# Shaping a minibinder for a phage DNA packaging protein

The target is the bacteriophage QLRG family DNA packaging protein from Pseudobacteroides cellulosolvens.

Target sequence: MTNSEILSTVKLLLDISDTSQDAIINYYISALQRRIVNICCLSSFPTELSDLVVDIIVRKIQDDRIDGLDSVNMGDTNIKIKSSKDSKNIIGYLEENMSELQNFQYTEVI

Starting binder sequence: SLVKKMIKKQSKENQEAFYSFVELVKAGDAKKAVRKNREIIRKSSFMRRMFLMVLRAELERRANN

Predicted complex (target, then binder):
Amino acid sequence: MTNSEILSTVKLLLDISDTSQDAIINYYISALQRRIVNICCLSSFPTELSDLVVDIIVRKIQDDRIDGLDSVNMGDTNIKIKSSKDSKNIIGYLEENMSELQNFQYTEVI
Amino acid sequence: SLVKKMIKKQSKENQEAFYSFVELVKAGDAKKAVRKNREIIRKSSFMRRMFLMVLRAELERRANN
């Protein structure tokens, strides 16, 4: 999948119809692809891992939405306390899927 | 095959949802397919990955036509 196809698929799965999230999703795509290339010691991002990138971004955004929903049922004062900066970052989601990356790791002594 | 084997381990409801999703995506109704399965996509990482495989396969099919 191209980066444009990854963006479109993420938006489809999240039912997003506007461009309000495009910047953050593109940031997540870039960050994950760079990290995967580094972990796997590759020259470029393997397209076979595009599904993993999509899934991780969808999980991150869905979890962020759930945290926002929890704040609604408390009214006005609890939002600041539970609107936690402790939200798991996008690289942390990638780390939960390290076993899938092991099939793409290649260490060739040159 | 391998997809059918993996899906057989799921509940009957999830199996029916998967095949309905496939039919809707092939018919060009991918938005409807996602909206009908919004909760499964949210709750089940496994089913979300299966639906994503279907979406990717359809993208590849259209690109090759």

Every structure and outcome here comes from a computer prediction, with nothing measured at the bench.

## Helix 1 and the binding face of helices 3 and 4

What does K8A do in the binder's first helix?

Prediction: Binding is essentially unchanged. Neither Lys8 nor the alanine has a lasting contact with the target, and the starting design remains the current lead.

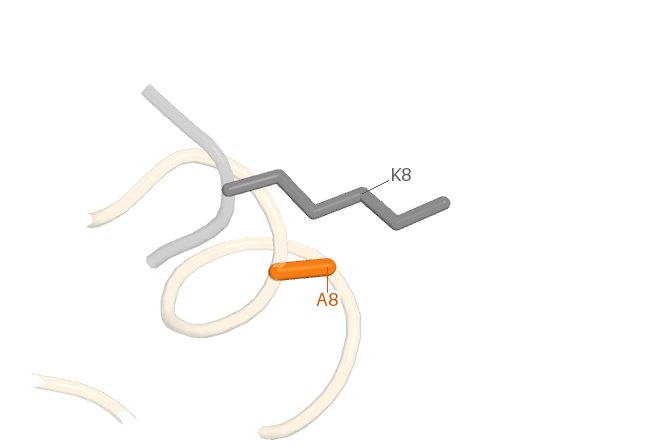
K8A, with the old side chain gray and the new one orange; target residues, blue in close-ups, are too distant to appear. Each close-up shows one of several predicted models, with close polar atoms joined by dashes; a bond that most other predictions lack is treated as absent in the text.

What about R42K in helix 3 with R48Q in helix 4?

Prediction: Predicted binding is much weaker, and the binder cannot be placed reliably. In the current lead, Arg42 only grazes target Gln62 and Ile66, while Arg48 forms a salt bridge with target Asp55 and a hydrogen bond to Gln62. Neutral glutamine cannot keep that bridge, a plausible cause, though the two mutations are not separated.

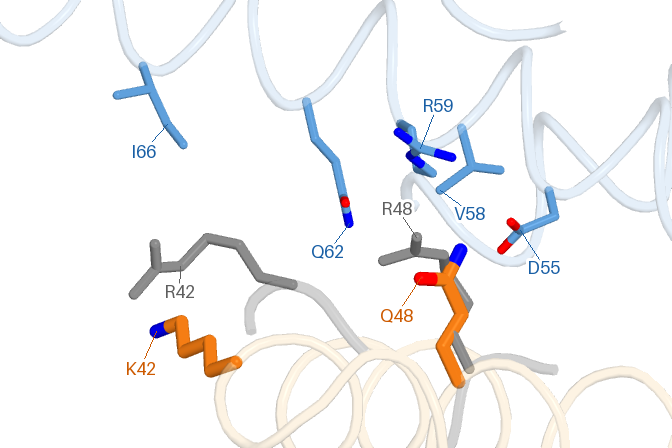
R48Q and R42K laid onto the earlier pose, with target Asp55, Val58, Arg59, Gln62 and Ile66.

How does A30Y, in helix 3, fare?

Prediction: It is predicted to impair binding. Binder Ala30 rests against target Leu12, and with tyrosine no dependable binding arrangement emerges. The ring may be too large for a spot that suits a methyl group.

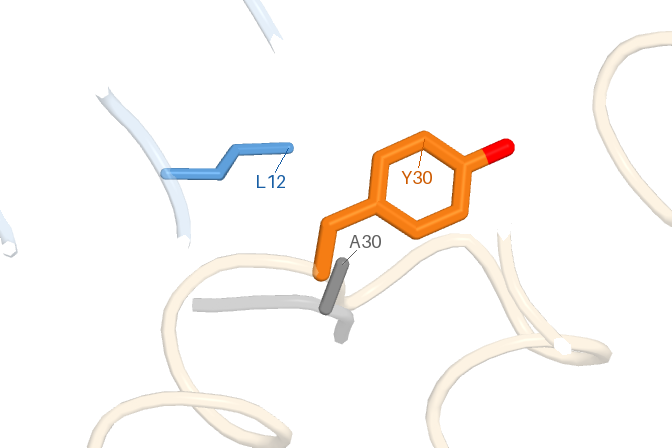
A30Y beside target Leu12.

What happens when helix 4 takes R49D and L55V?

Prediction: Predicted affinity decreases sharply, and the binder's position becomes uncertain. Binder Arg49 normally lies against target Asp55 and pairs with Glu100, so aspartate would probably be repelled. Valine may also fall short of target Leu12 and Leu13, which binder Leu55 reaches.

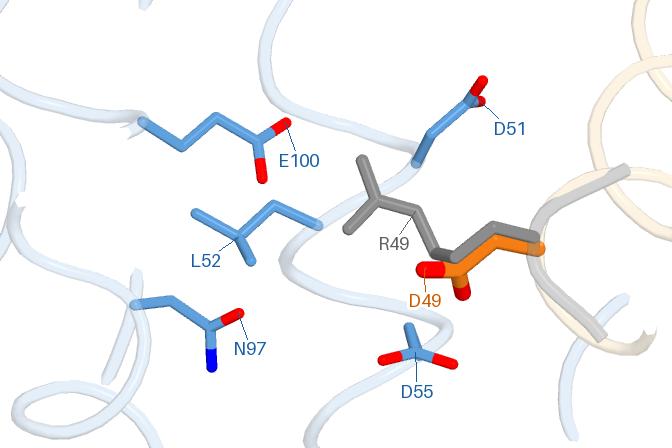
R49D laid onto the earlier pose, with target Asp51, Leu52, Asp55, Asn97 and Glu100.

What follows from V22A in helix 2 and S45K in helix 4?

Prediction: This design comes out ahead and becomes the current lead. Binder Ser45 only skims target Asp55, whereas the longer lysine hydrogen bonds to target Asn97, although binder Arg48 stops packing against target Arg59. Position 22 has no stable contact either way, so lysine is the likelier contributor, but neither mutation is tested alone.

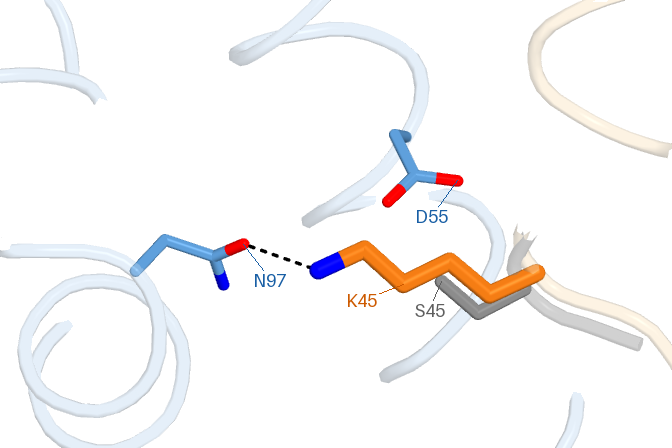
S45K with target Asp55 and Asn97.

## Helix 2 and the contacts around target Leu13 and Asp55

Does N14R in helix 2 make a difference?

Prediction: Computed binding stays about level, and the mutation is not kept. Neither side chain holds a contact with the target, though elsewhere binder Arg42 loses its packing against target Ile66.

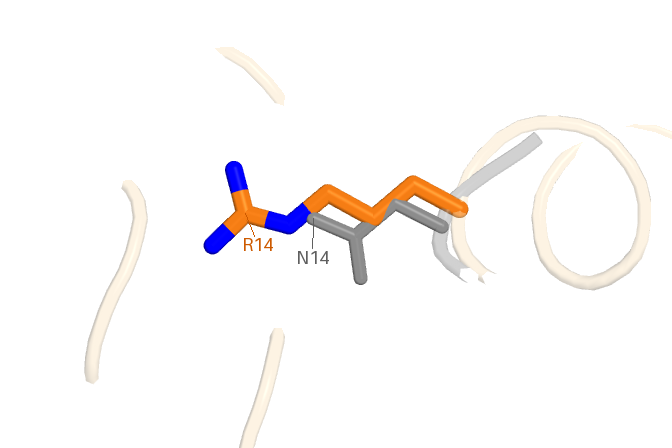
N14R, with no target residue near enough to draw.

How do V34F and R48N do together?

Prediction: The pair is computed to be strongly unfavorable, leaving no trustworthy model of the complex. Binder Val34 sits against target Leu12 and Leu13, where phenylalanine could be crowded. Asparagine, meanwhile, lacks the charge that links binder Arg48 to target Asp55.

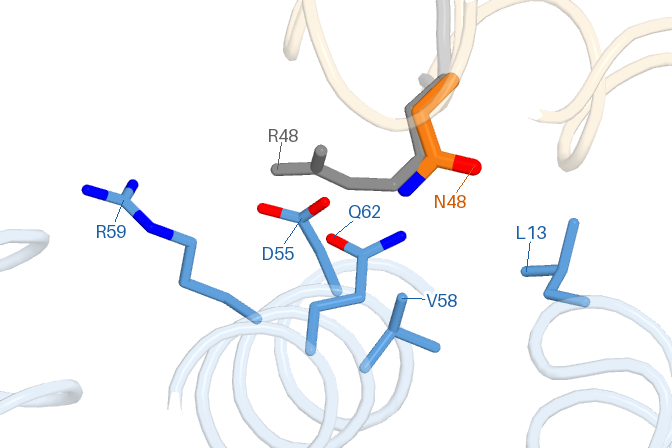
R48N laid onto the earlier pose, with target Leu13, Asp55, Val58, Arg59 and Gln62.

And R42V combined with L55F?

Prediction: Predicted binding is far weaker. Binder Arg42 lies along target Gln62 and Ile66, but valine hardly reaches Gln62. At binder position 55, phenylalanine keeps target Leu12 and trades Leu13 for Thr9, while binder Leu52 picks up Leu13. Lost reach, altered hydrophobic fit or both could be responsible.

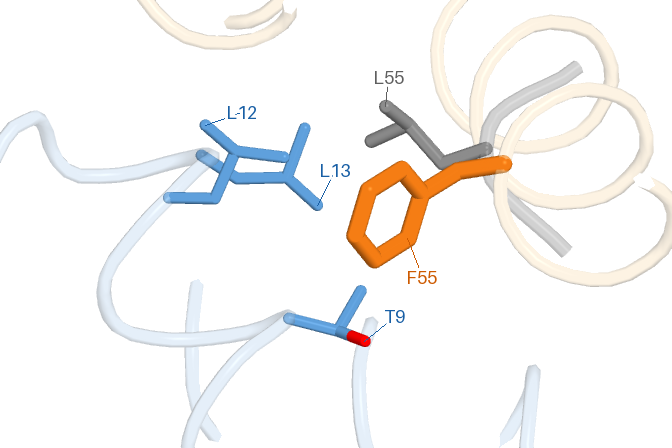
L55F with target Thr9, Leu12 and Leu13.

What is the effect of R49S with L59Y?

Prediction: The design falls far behind. Serine keeps neither binder Arg49's salt bridge to target Glu100 nor its packing against Asp55. Further along helix 4, tyrosine settles against target Glu5, which binder Leu59 only brushes, but that apparently cannot compensate.

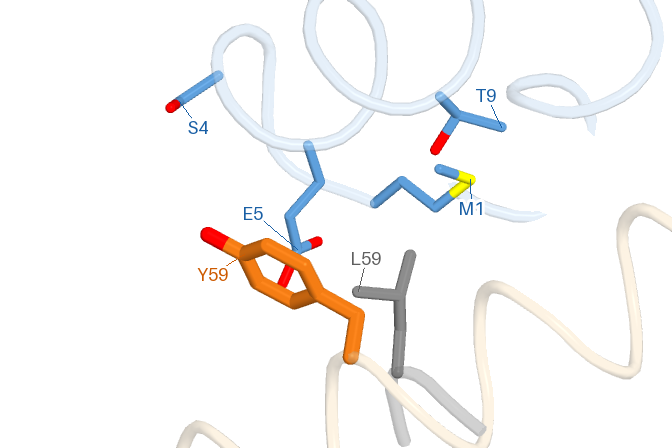
L59Y with target Met1, Ser4, Glu5 and Thr9.

What do the neighboring helix 4 mutations L52I and M53S do?

Prediction: Predicted affinity increases, and both join the current lead. Binder Ile52 keeps leucine's contacts with target Asp51 and Val54 and adds Leu13 and Asp55, while position 53 stays at the fringe of Asp51. Binder Lys45 gains a salt bridge to target Asp55 and binder Leu55 reaches target Thr9, though binder Arg42 lets go of target Ile66. Isoleucine's different branching may seat the helix better, but the serine could contribute too.

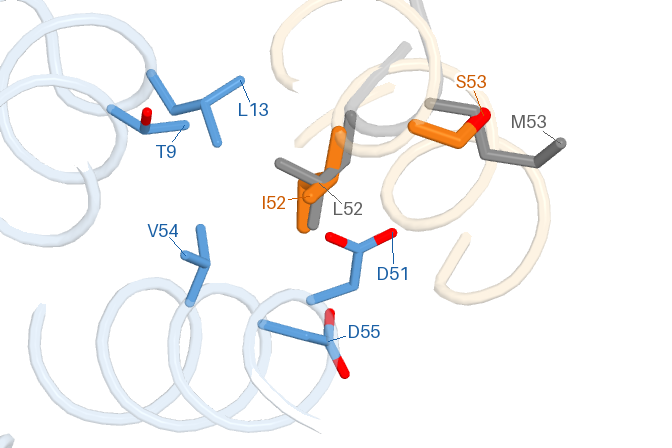
L52I and M53S with target Thr9, Leu13, Asp51, Val54 and Asp55.

How does the binder respond to R42Q and R48F?

Prediction: Computed binding is weaker. Binder Phe48 spreads over target Leu13, Asp55, Val58 and Arg59 but gives up the salt bridge, and binder Arg49 now pairs with Asp55. Binder Gln42 scarcely meets target Gln62, and binder Ile52 loses target Leu13. The ring's extra packing seems not to cover these losses.

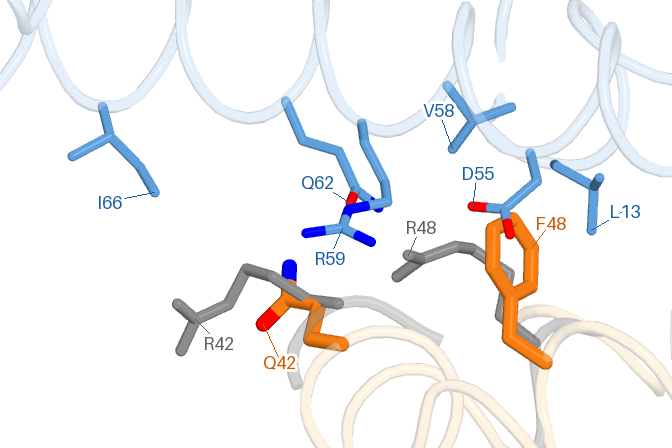
R48F and R42Q with target Leu13, Asp55, Val58, Arg59, Gln62 and Ile66.

What if R49L is paired with L59Q?

Prediction: This is predicted to impair binding severely. Binder Leu49 still touches target Asp55 but cannot form arginine's salt bridge to Glu100. Binder Gln59 exchanges packing against target Glu5 for a hydrogen bond to Thr9. The whole binder also shifts, making the cause hard to assign.

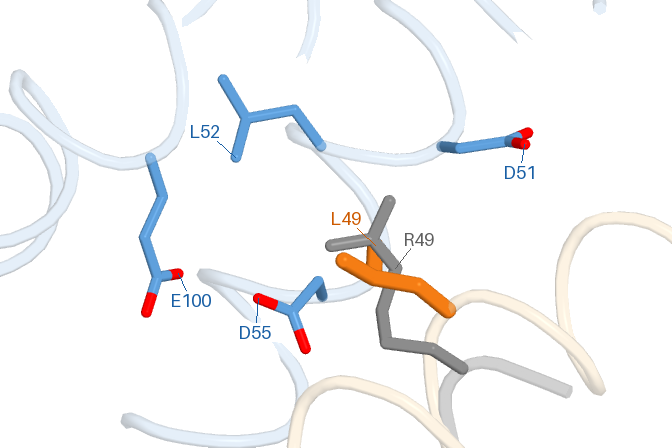
R49L with target Asp51, Leu52, Asp55 and Glu100.

Where do I41L and I52E leave the design?

Prediction: It comes out far behind, with no reliable docking position. Binder Ile41, in helix 3, only grazes target Leu13 and Gln62, but Ile52 nestles among target Leu13, Asp51, Val54 and Asp55. Glutamate there would put a negative charge beside hydrophobic and acidic neighbors, probably the larger problem.

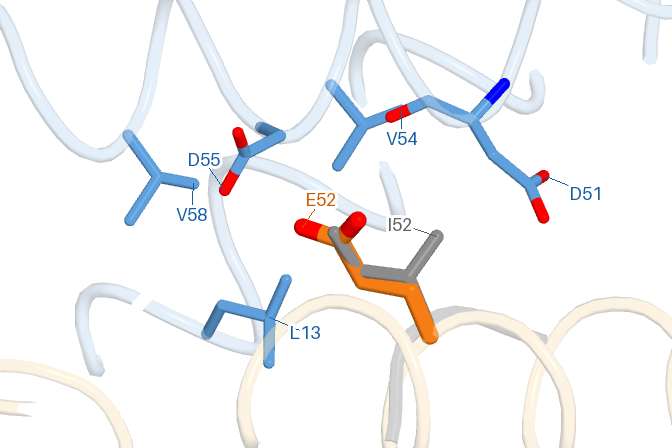
I52E laid onto the earlier pose, with target Leu13, Asp51, Val54, Asp55 and Val58.

What comes of K45R together with R48Y?

Prediction: Predicted affinity decreases steeply. Binder Arg45 keeps the hydrogen bond to target Asn97 but sits near the like charge of target Arg59. Binder Tyr48 packs against target Asp55, Val58 and Arg59 and hydrogen bonds to the Asp55 backbone. Both positions lose their salt bridges to Asp55, suggesting that charge pairing matters here.

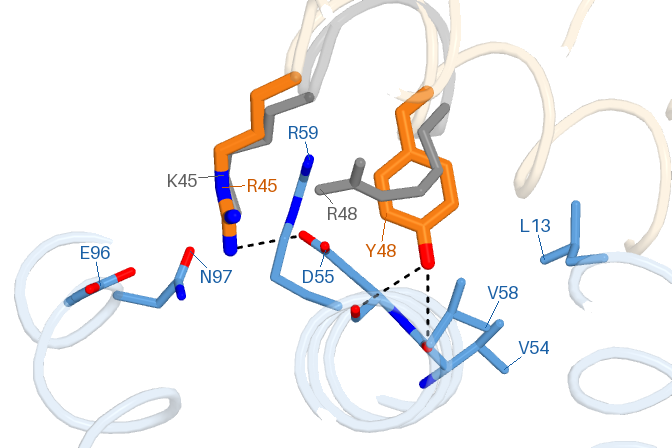
R48Y and K45R with target Leu13, Val54, Asp55, Val58, Arg59, Glu96 and Asn97.

## The far end of helix 4, and helix 2 again

What does L59F do by itself?

Prediction: It is computed to be unfavorable. The ring keeps leucine's contact with target Glu5 and adds Met1, but binder Lys45 loses its salt bridge to target Asp55. Bulk at one end of the helix may disturb the other.

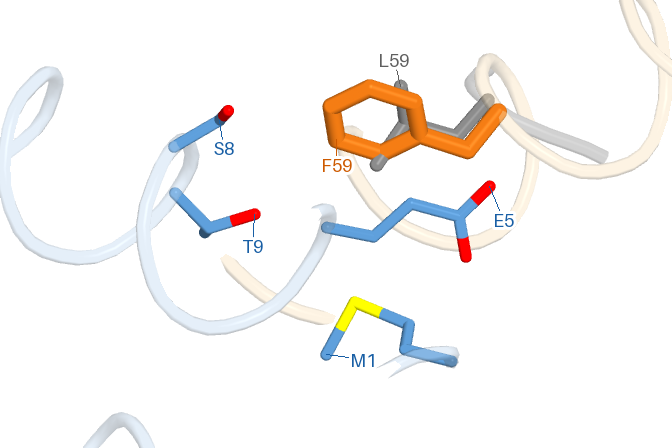
L59F with target Met1, Glu5, Ser8 and Thr9.

How does N14R fare now that L52I and M53S are in place?

Prediction: Predicted binding is stronger, and the mutation enters the current lead. Binder position 14 still makes no persistent contact with the target, so the contacts explain neither the gain nor the difference from the earlier attempt.

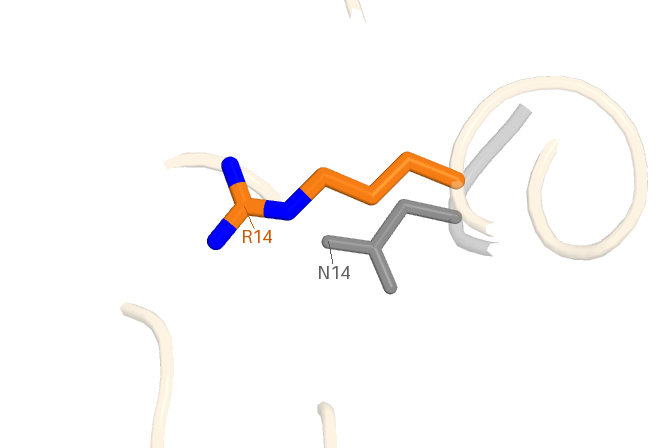
N14R, with no target residue close enough to show.

What happens with R56F alone?

Prediction: Computed binding is much weaker, and the binder has no well-defined placement. Binder Arg56 lies against target Met1 and Asp51 and forms a salt bridge with the latter. A rigid, uncharged ring presumably cannot replace that combination of reach and charge.

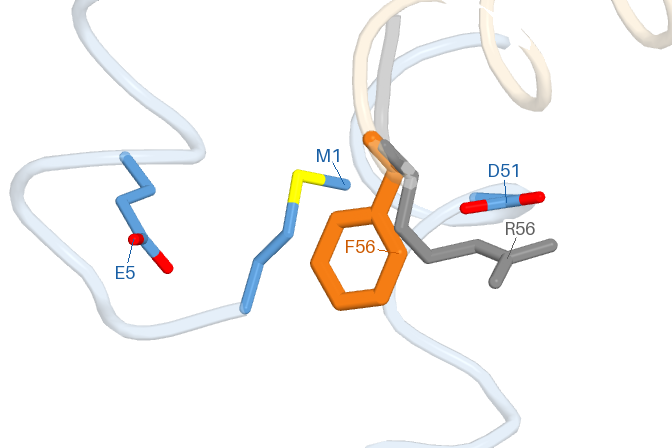
R56F laid onto the earlier pose, with target Met1, Glu5 and Asp51.

And V34M with R56Y?

Prediction: The pair is computed to be highly unfavorable, again without a dependable bound structure. Tyrosine can hydrogen bond but offers target Asp51 no positive charge. Methionine may also fit target Leu12 and Leu13 less neatly than binder Val34 does.

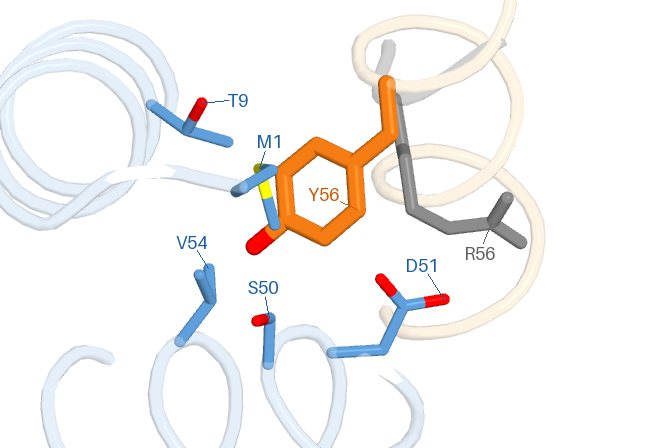
R56Y laid onto the earlier pose, with target Met1, Thr9, Ser50, Asp51 and Val54.

## The whole interface

The best design overall carries N14R, V22A, S45K, L52I and M53S. Its predicted binding is far stronger than the starting binder's, and its interface is modelled with confidence.

Final sequence: SLVKKMIKKQSKERQEAFYSFAELVKAGDAKKAVRKNREIIRKSKFMRRMFISVLRAELERRANN

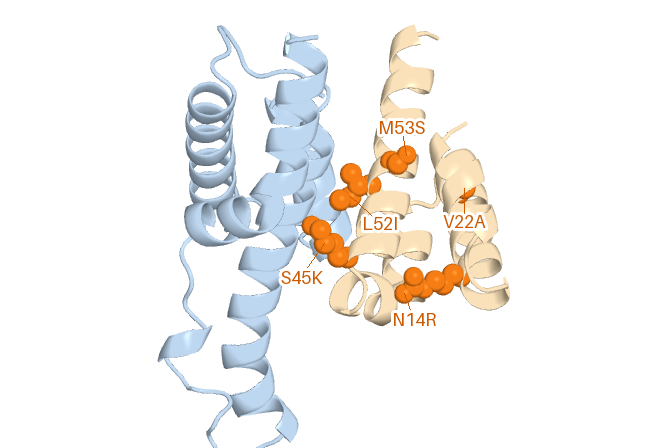
The final complex, with the target pale blue, the binder pale orange and side chains that differ from the start as orange spheres.

The predictions favor compact aliphatic side chains over target Leu12 and Leu13, supplied by binder Ala30, Val34, Ile52 and Leu55, with Leu59 nearby against target Glu5. Around them, long positive side chains meet the target's acids. Binder Arg35 and Arg38 pair with target Asp15, binder Lys45 and Arg48 with target Asp55, binder Arg49 with target Glu100, and binder Arg56 with target Asp51.

The predictions argue against aromatic rings at binder positions 30, 56 and 59, where single mutations lose ground. They also disfavor replacing binder Arg48 or Arg49, or placing an acid at 49 or 52, though that evidence comes only from paired mutations. On this target, extra packing is not expected to pay when it costs a salt bridge.